The target is the bacterial YvlB N-terminal domain-containing protein.

Target sequence: MTREEILRKVATGELTVEQADKLLAQLEGAKPNKLYCKVSNKGAVSVYGLQRMPVTLYAEQWERLLDFAESIRQFIAEHNAELRRKSSP

Starting minibinder: SMEHFKEFLERLEREFEEKIKNLVSKKQLREALEVFRELAALGLEFAQNPEMSGKEFDRRIKALGKKAKKAAGKKVENIFLQFGLYIKYYPN

Computed backbone of the complex, before any changes:
């Protein structure tokens, strides 16, 4: 059953929100749980897979962030006791 | 991006209007669109607030769905709930 088929059945009343939510969650679970990139409509770079919304920055901003990556890792290590981790979905 | 998500919500409002305009009176359409805007605001809140659980979002779209039913009937409620799930499962 496809995403569009499930959602159509909610509109007709054939599926409840709960039933559709379960089926849609199963489709989400079948996708690769990996980060991936796409070019946004405004020519920026969107990274998917970290949170509900993609993280979108212009290429120059991504390059600056990536150059800072080791500083972020060090900060994480130094402040580990203060940090919380999100549960895996 | 939030910009793309906001554009998505605006497009969804137009699609919702198109889907129900021939099912309801003009008064009911206006009232249902007002409820849809509450749904869009909830969608923005959900996108921006990682602390809001999917279960809490479900509860809130169902509450708004009852509001849409009161405004424009059960068929519109079902269509409204479809759009709530479009928002919940915004494509990556």
């Amino acid at each position: 059953m496809t995403r569009e088929e499930i959602l159509r059945k909610v509109a007709t009343g054939e599926l409840t929100v709960e039933q559709a939510d379960k089926l849609l969650a199963q489709l989400e679970g079948a996708k690769p749980n990996k980060l991936y990139c796409k070019v946004s409509n405004k020519g920026a770079v969107s990274v998917y897979g970290l949170q509900r919304m993609p993280v979108t920055l212009y290429a120059e901003q991504w390059e600056r962030l990536l150059d800072f990556a080791e500083s972020i890792r060090q900060f994480i290590a130094e402040h580990n006791a203060e940090l919380r981790r999100k549960s895996s979905p | 991006s939030m910009e793309h998500f906001k554009e998505f919500l605006e497009r969804l409002e137009r699609e919702f209007e198109e889907k129900i305009k021939n099912l309801v009176s003009k008064k009911q359409l206006r009232e249902a669109l007002e409820v849809f805007r509450e749904l869009a605001a909830l969608g923005l809140e959900f996108a921006q607030n990682p602390e809001m659980s999917g279960k809490e979002f479900d509860r809130r779209i169902k509450a708004l769905g009852k509001k849409a039913k009161k405004a424009a009937g059960k068929k519109v409620e079902n269509i409204f709930l479809q759009f709530g799930l479009y928002i919940k499962y915004y494509p990556n």

All structures and changes in binding described here are computed predictions, not measurements.

The first mutant is N78R, in binder helix 4, where Asn78 rests against the target's Ala11. It is predicted to bind worse than the starting design, which remains the incumbent. No reliable bound arrangement emerges; a long, charged side chain may fit poorly so close to the target's helix.

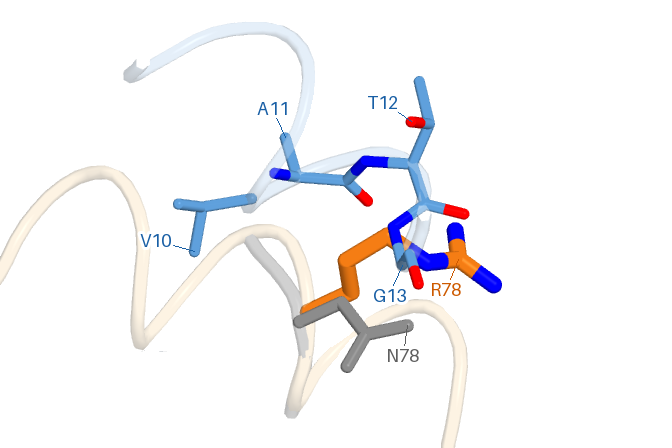
N78R overlaid on the earlier pose, with the old side chain gray, the new one orange, and target residues Val10, Ala11, Thr12 and Gly13 blue. In every panel, a dashed line is a polar contact in that particular model; some don't hold up in repeat predictions, and the text doesn't count them.

N92L replaces the binder's last residue, which has no steady contact with the target. Predicted affinity is lower. The mutant cannot be placed with confidence, and the contacts offer no explanation.

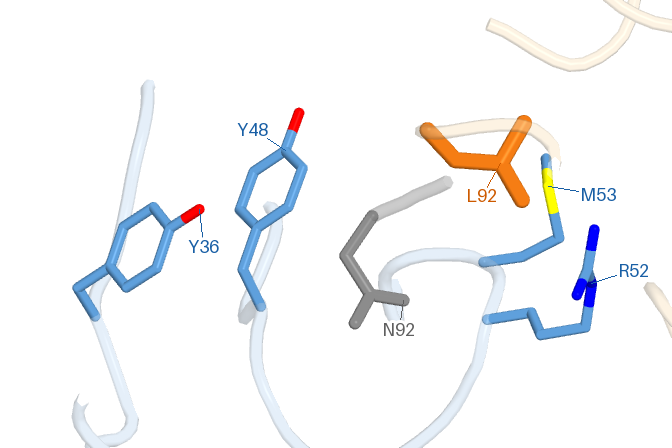
N92L with the target's Tyr36, Tyr48, Arg52 and Met53.

In helix 4, Y86E replaces a tyrosine that hydrogen-bonds to the target's Glu4 and lies against its Leu7. The replacement is predicted to stabilize the complex, and this mutant becomes the incumbent. Glu86 still touches Leu7. Binder Tyr89 gains packing against target Asp21 and Ala25, and binder His4 against target Lys42, while Leu7 loses a backbone hydrogen bond from binder Gln82 and contact with binder Leu85. Removing the bulky ring may let the helix settle more favorably.

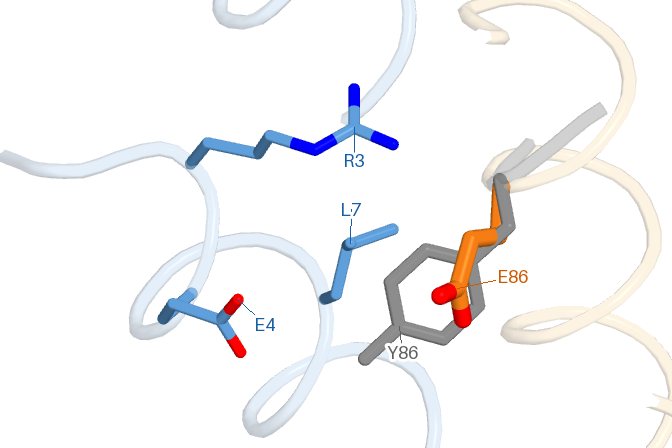
Y86E beside target residues Arg3, Glu4 and Leu7.

H4Q alters the helix 1 histidine that now leans on the target's Lys42. Predicted affinity is about the same. Gln4 only grazes target Ser40 and Asn41, suggesting that the histidine's contact contributes little.

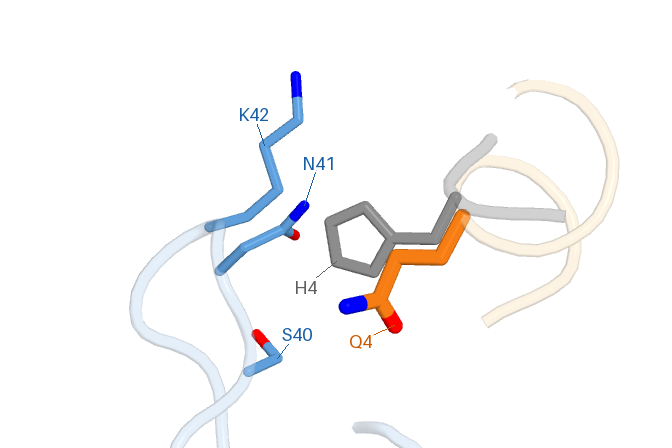
H4Q with the target's Ser40, Asn41 and Lys42.

Y89I replaces a helix 4 tyrosine that hydrogen-bonds to the side chain and backbone of target Asp21 and lies across Asp21, Leu24, Ala25 and Glu28. Its own backbone hydrogen-bonds to target Arg3. The mutant is predicted to bind more weakly. Its placement is uncertain, but a short, branched isoleucine probably cannot span the same surface, and it has no hydroxyl to offer.

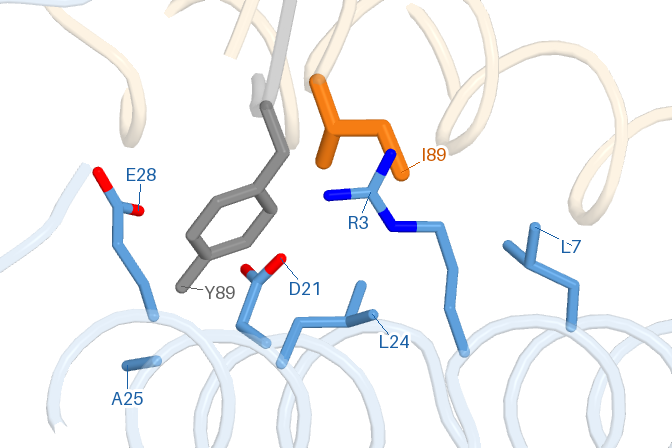
Y89I among target residues Arg3, Asp21, Leu24, Ala25 and Glu28.

F46Y adds a hydroxyl to a helix 2 ring that sits against the target's Arg52. This is expected to leave affinity essentially unchanged. Tyr46 meets target Met53 instead, and binder His4 loses touch with target Lys42, apparently an even trade.

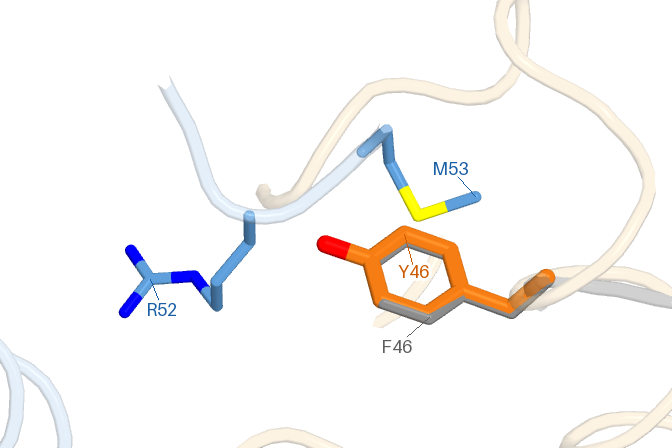
F46Y near target Arg52 and Met53, with the old binder overlaid on the new pose.

N78L returns to the binder asparagine next to the target's Ala11. It is predicted to destabilize the complex severely. There is no dependable model of the new contacts. Since both arginine and leucine fare worse, the position seems to suit a compact, polar side chain.

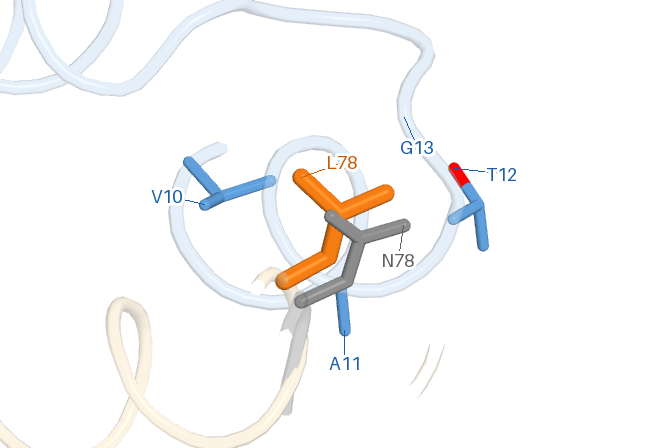
N78L with target residues Val10, Ala11, Thr12 and Gly13.

In helix 3, D58L replaces an aspartate lying close to another negative charge, the target's Asp21. The mutant is predicted to bind far more tightly and takes over as the incumbent. Binder Leu58 and Leu85 now both pack against Asp21, while the contact between binder His4 and target Lys42 disappears. Relief of charge repulsion is the likely reason for the gain.

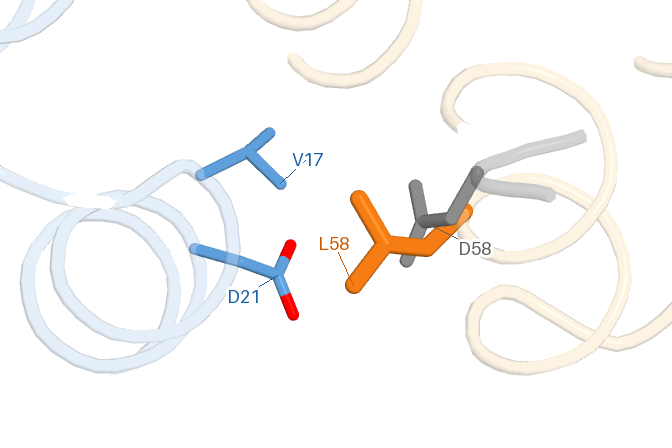
D58L beside the target's Val17 and Asp21.

M2F puts a ring in helix 1, where methionine only brushes the target's Met53. Predicted binding hardly moves. Phe2 makes fuller contact with Met53, but binder Tyr90 loses its own, so the two changes may cancel.

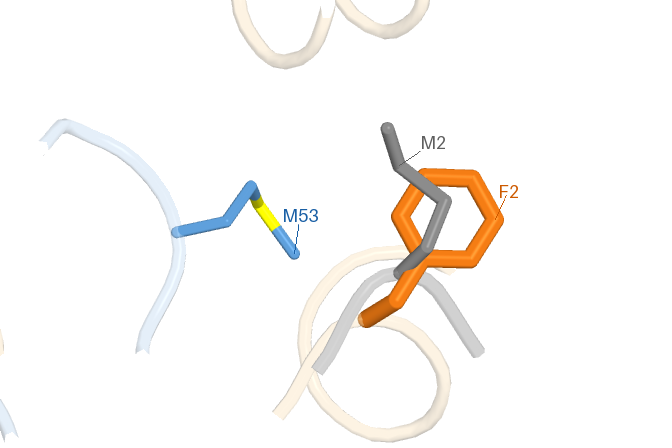
M2F with target Met53.

E3D shortens the helix 1 side chain that forms a salt bridge with the target's Lys42. The mutant is predicted to bind about as well as the incumbent. Asp3 keeps the bridge, so either length appears to serve.

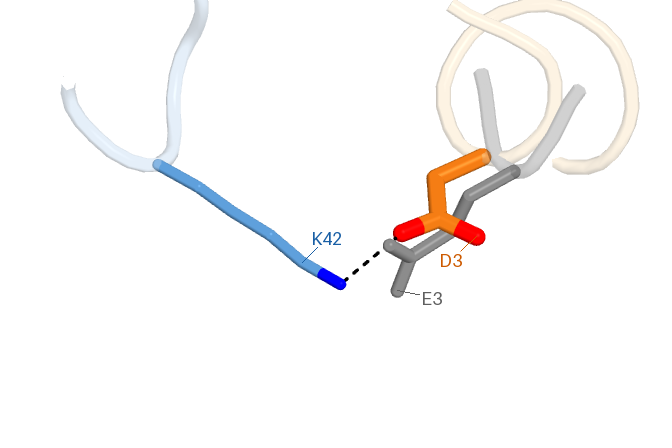
E3D with target Lys42.

Y89M tries a flexible side chain in place of the binder tyrosine that hydrogen-bonds to target Arg3 and Asp21 and covers Asp21, Leu24 and Ala25. The replacement is expected to reduce affinity. Met89 touches Arg3 and Leu24 but makes none of the hydrogen bonds. Binder Leu85 also loses target Asp21 and Leu24, although binder Pro91 picks up target Tyr48. As with isoleucine, hydrophobicity alone seems a poor substitute for the ring and its hydroxyl.

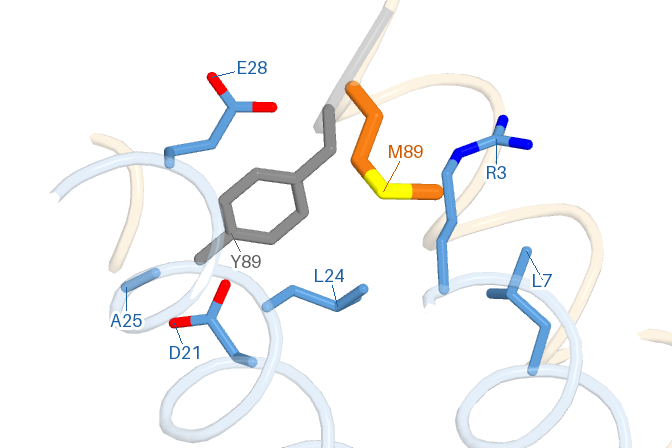
Y89M among the target's Arg3, Asp21, Leu24, Ala25 and Glu28.

Y90F removes the hydroxyl from a binder loop residue resting on the target's Met53. The predicted stability of the complex is much the same. Phe90 preserves the contact, which presumably needs no hydroxyl.

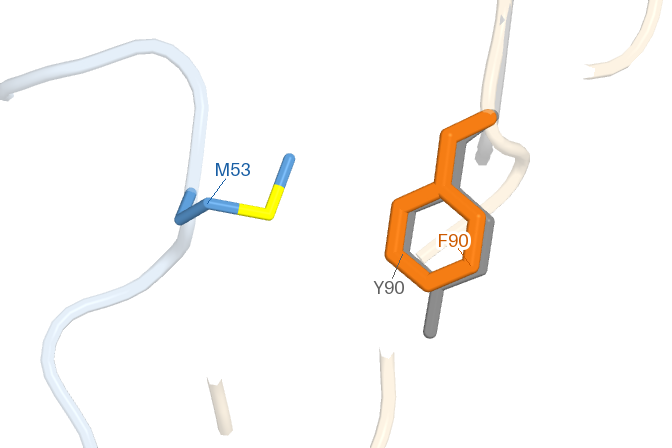
Y90F next to target Met53.

N92Q lengthens the binder's terminal residue, which in the incumbent skims the target's Tyr36, Tyr48 and Pro54. No appreciable change in affinity is expected. Gln92 makes only a glancing contact with target Arg52. This end may tolerate a polar amide better than leucine, without serving as an anchor.

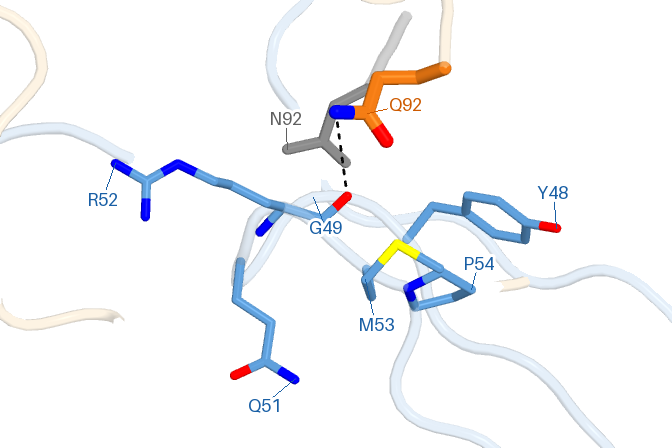
N92Q with target residues Tyr48, Arg52, Met53 and Pro54.

K62V replaces a helix 3 lysine that lies along the target's Val17 and Glu18 and forms a salt bridge with the latter. Predicted affinity is much lower. The mutant has no well-defined binding position, plausibly because valine lacks both the reach and the positive charge to engage Glu18.

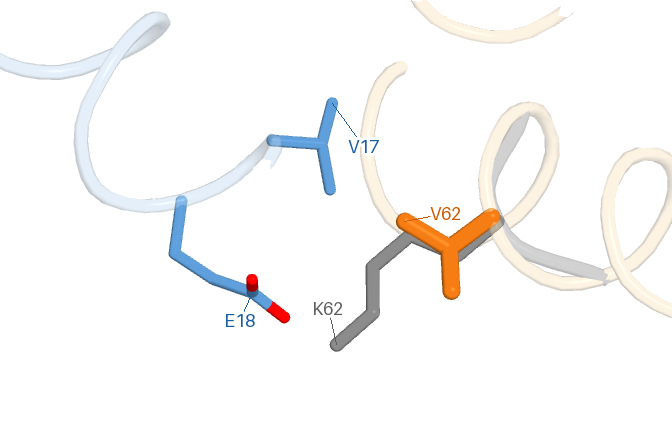
K62V overlaid on the earlier pose, beside target Val17 and Glu18.

L58K places a positive charge where the binder's leucine meets the target's Asp21. Predicted affinity stays about level, and Leu58 is retained. Lys58 forms salt bridges with target Glu18 and Asp21 and packs against both and Val17. Meanwhile, binder Lys62 loses its packing against Glu18, binder Leu85 loses Asp21, and binder Phe46 loses a backbone hydrogen bond to target Arg52. With leucine and lysine comparable, what matters most here is probably the absence of a negative charge.

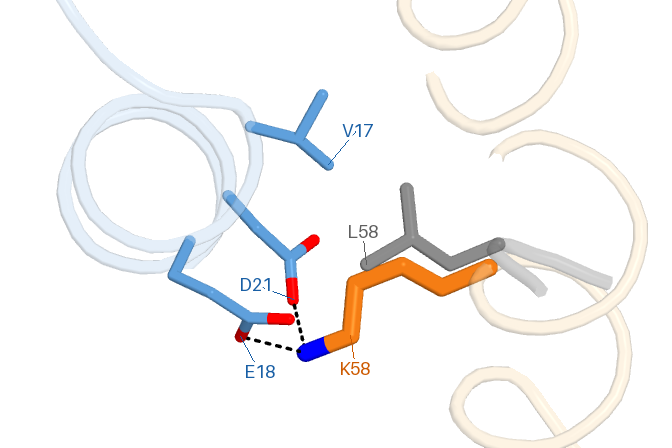
L58K with the target's Val17, Glu18 and Asp21.

F57K changes a helix 3 phenylalanine that has no consistent target contact. The mutant is predicted to bind better and becomes the incumbent. Lys57 has no steady partner either, but the binder shifts on the target: its Phe5 leaves target Met53, and its Phe46 loses both packing and a backbone hydrogen bond with target Arg52. The contacts do not explain the gain, which may come indirectly from the repositioning or the added positive charge.

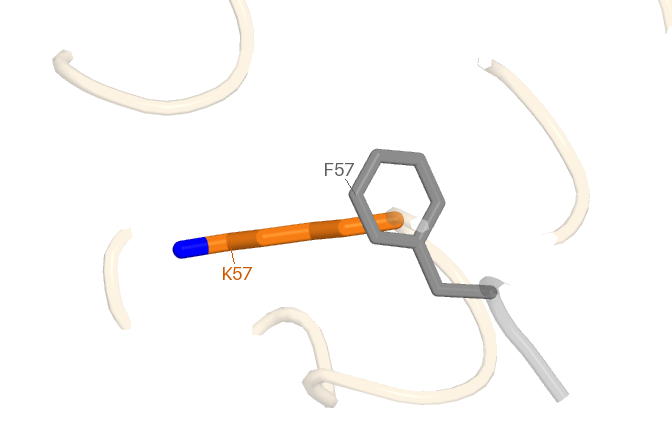
F57K, with no target residue near enough to be drawn.

E86Q removes the charge from the helix 4 glutamate lying against the target's Leu7. The complex is predicted to be about equally stable, so Glu86 stays. Gln86 keeps the Leu7 contact, while binder Leu85 trades target Ala20 for Val10. The earlier gain at this position therefore probably owes more to losing the tyrosine than to adding a charge.

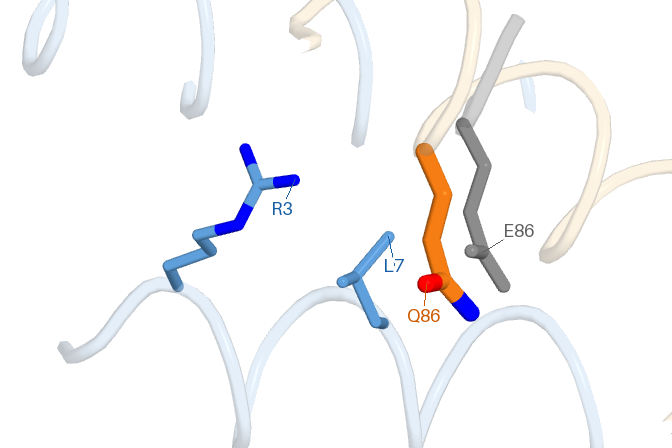
E86Q beside target Arg3 and Leu7.

The best design overall carries F57K + D58L + Y86E and is predicted to bind far more tightly than the start, with a confidently modelled interface.

Final sequence: SMEHFKEFLERLEREFEEKIKNLVSKKQLREALEVFRELAALGLEFAQNPEMSGKEKLRRIKALGKKAKKAAGKKVENIFLQFGLEIKYYPN

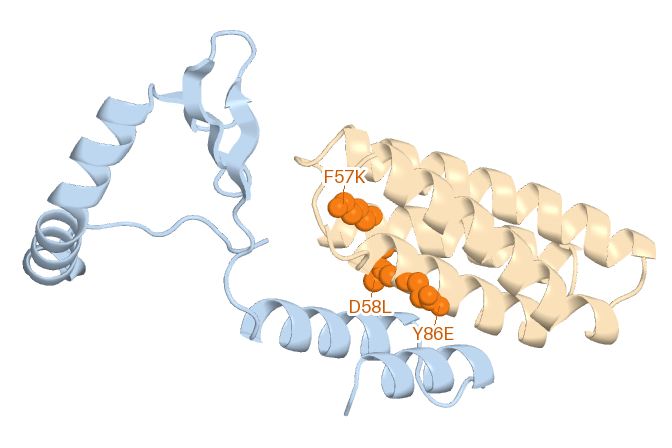
The final complex, with the target pale blue, the binder pale orange and the side chains that differ from the start as orange spheres.

The predictions favor a binder that sets helices 3 and 4 against the target's helical stretch from Arg3 to Glu28. On binder helix 4, Gln82 covers target Leu7, Val10 and Ala11, while the hydrophobic Leu81 and Leu85 meet target Val17, with Leu85 extending to Ala20, Asp21 and Leu24. These binder residues are not varied, so their roles rest on the modelled structure alone. Among the side chains tried, the binder does best with tyrosine at 89 for packing and hydrogen bonding, a compact asparagine at 78, and glutamate or glutamine at 86.

The target's acidic residues call for complementary charge: binder Lys62 pairs with target Glu18, and binder Lys88 with target Asp21. Leucine or lysine suits binder position 58, and lysine is favored over phenylalanine at 57 despite making no steady contact. The replacements tried in helices 1 and 2 and at position 90 make little difference. The predictions argue against an acidic side chain facing target Asp21 and, on the binder, against tyrosine at 86, arginine or leucine at 78, leucine at 92, and giving up Lys62 or Tyr89 for an aliphatic residue.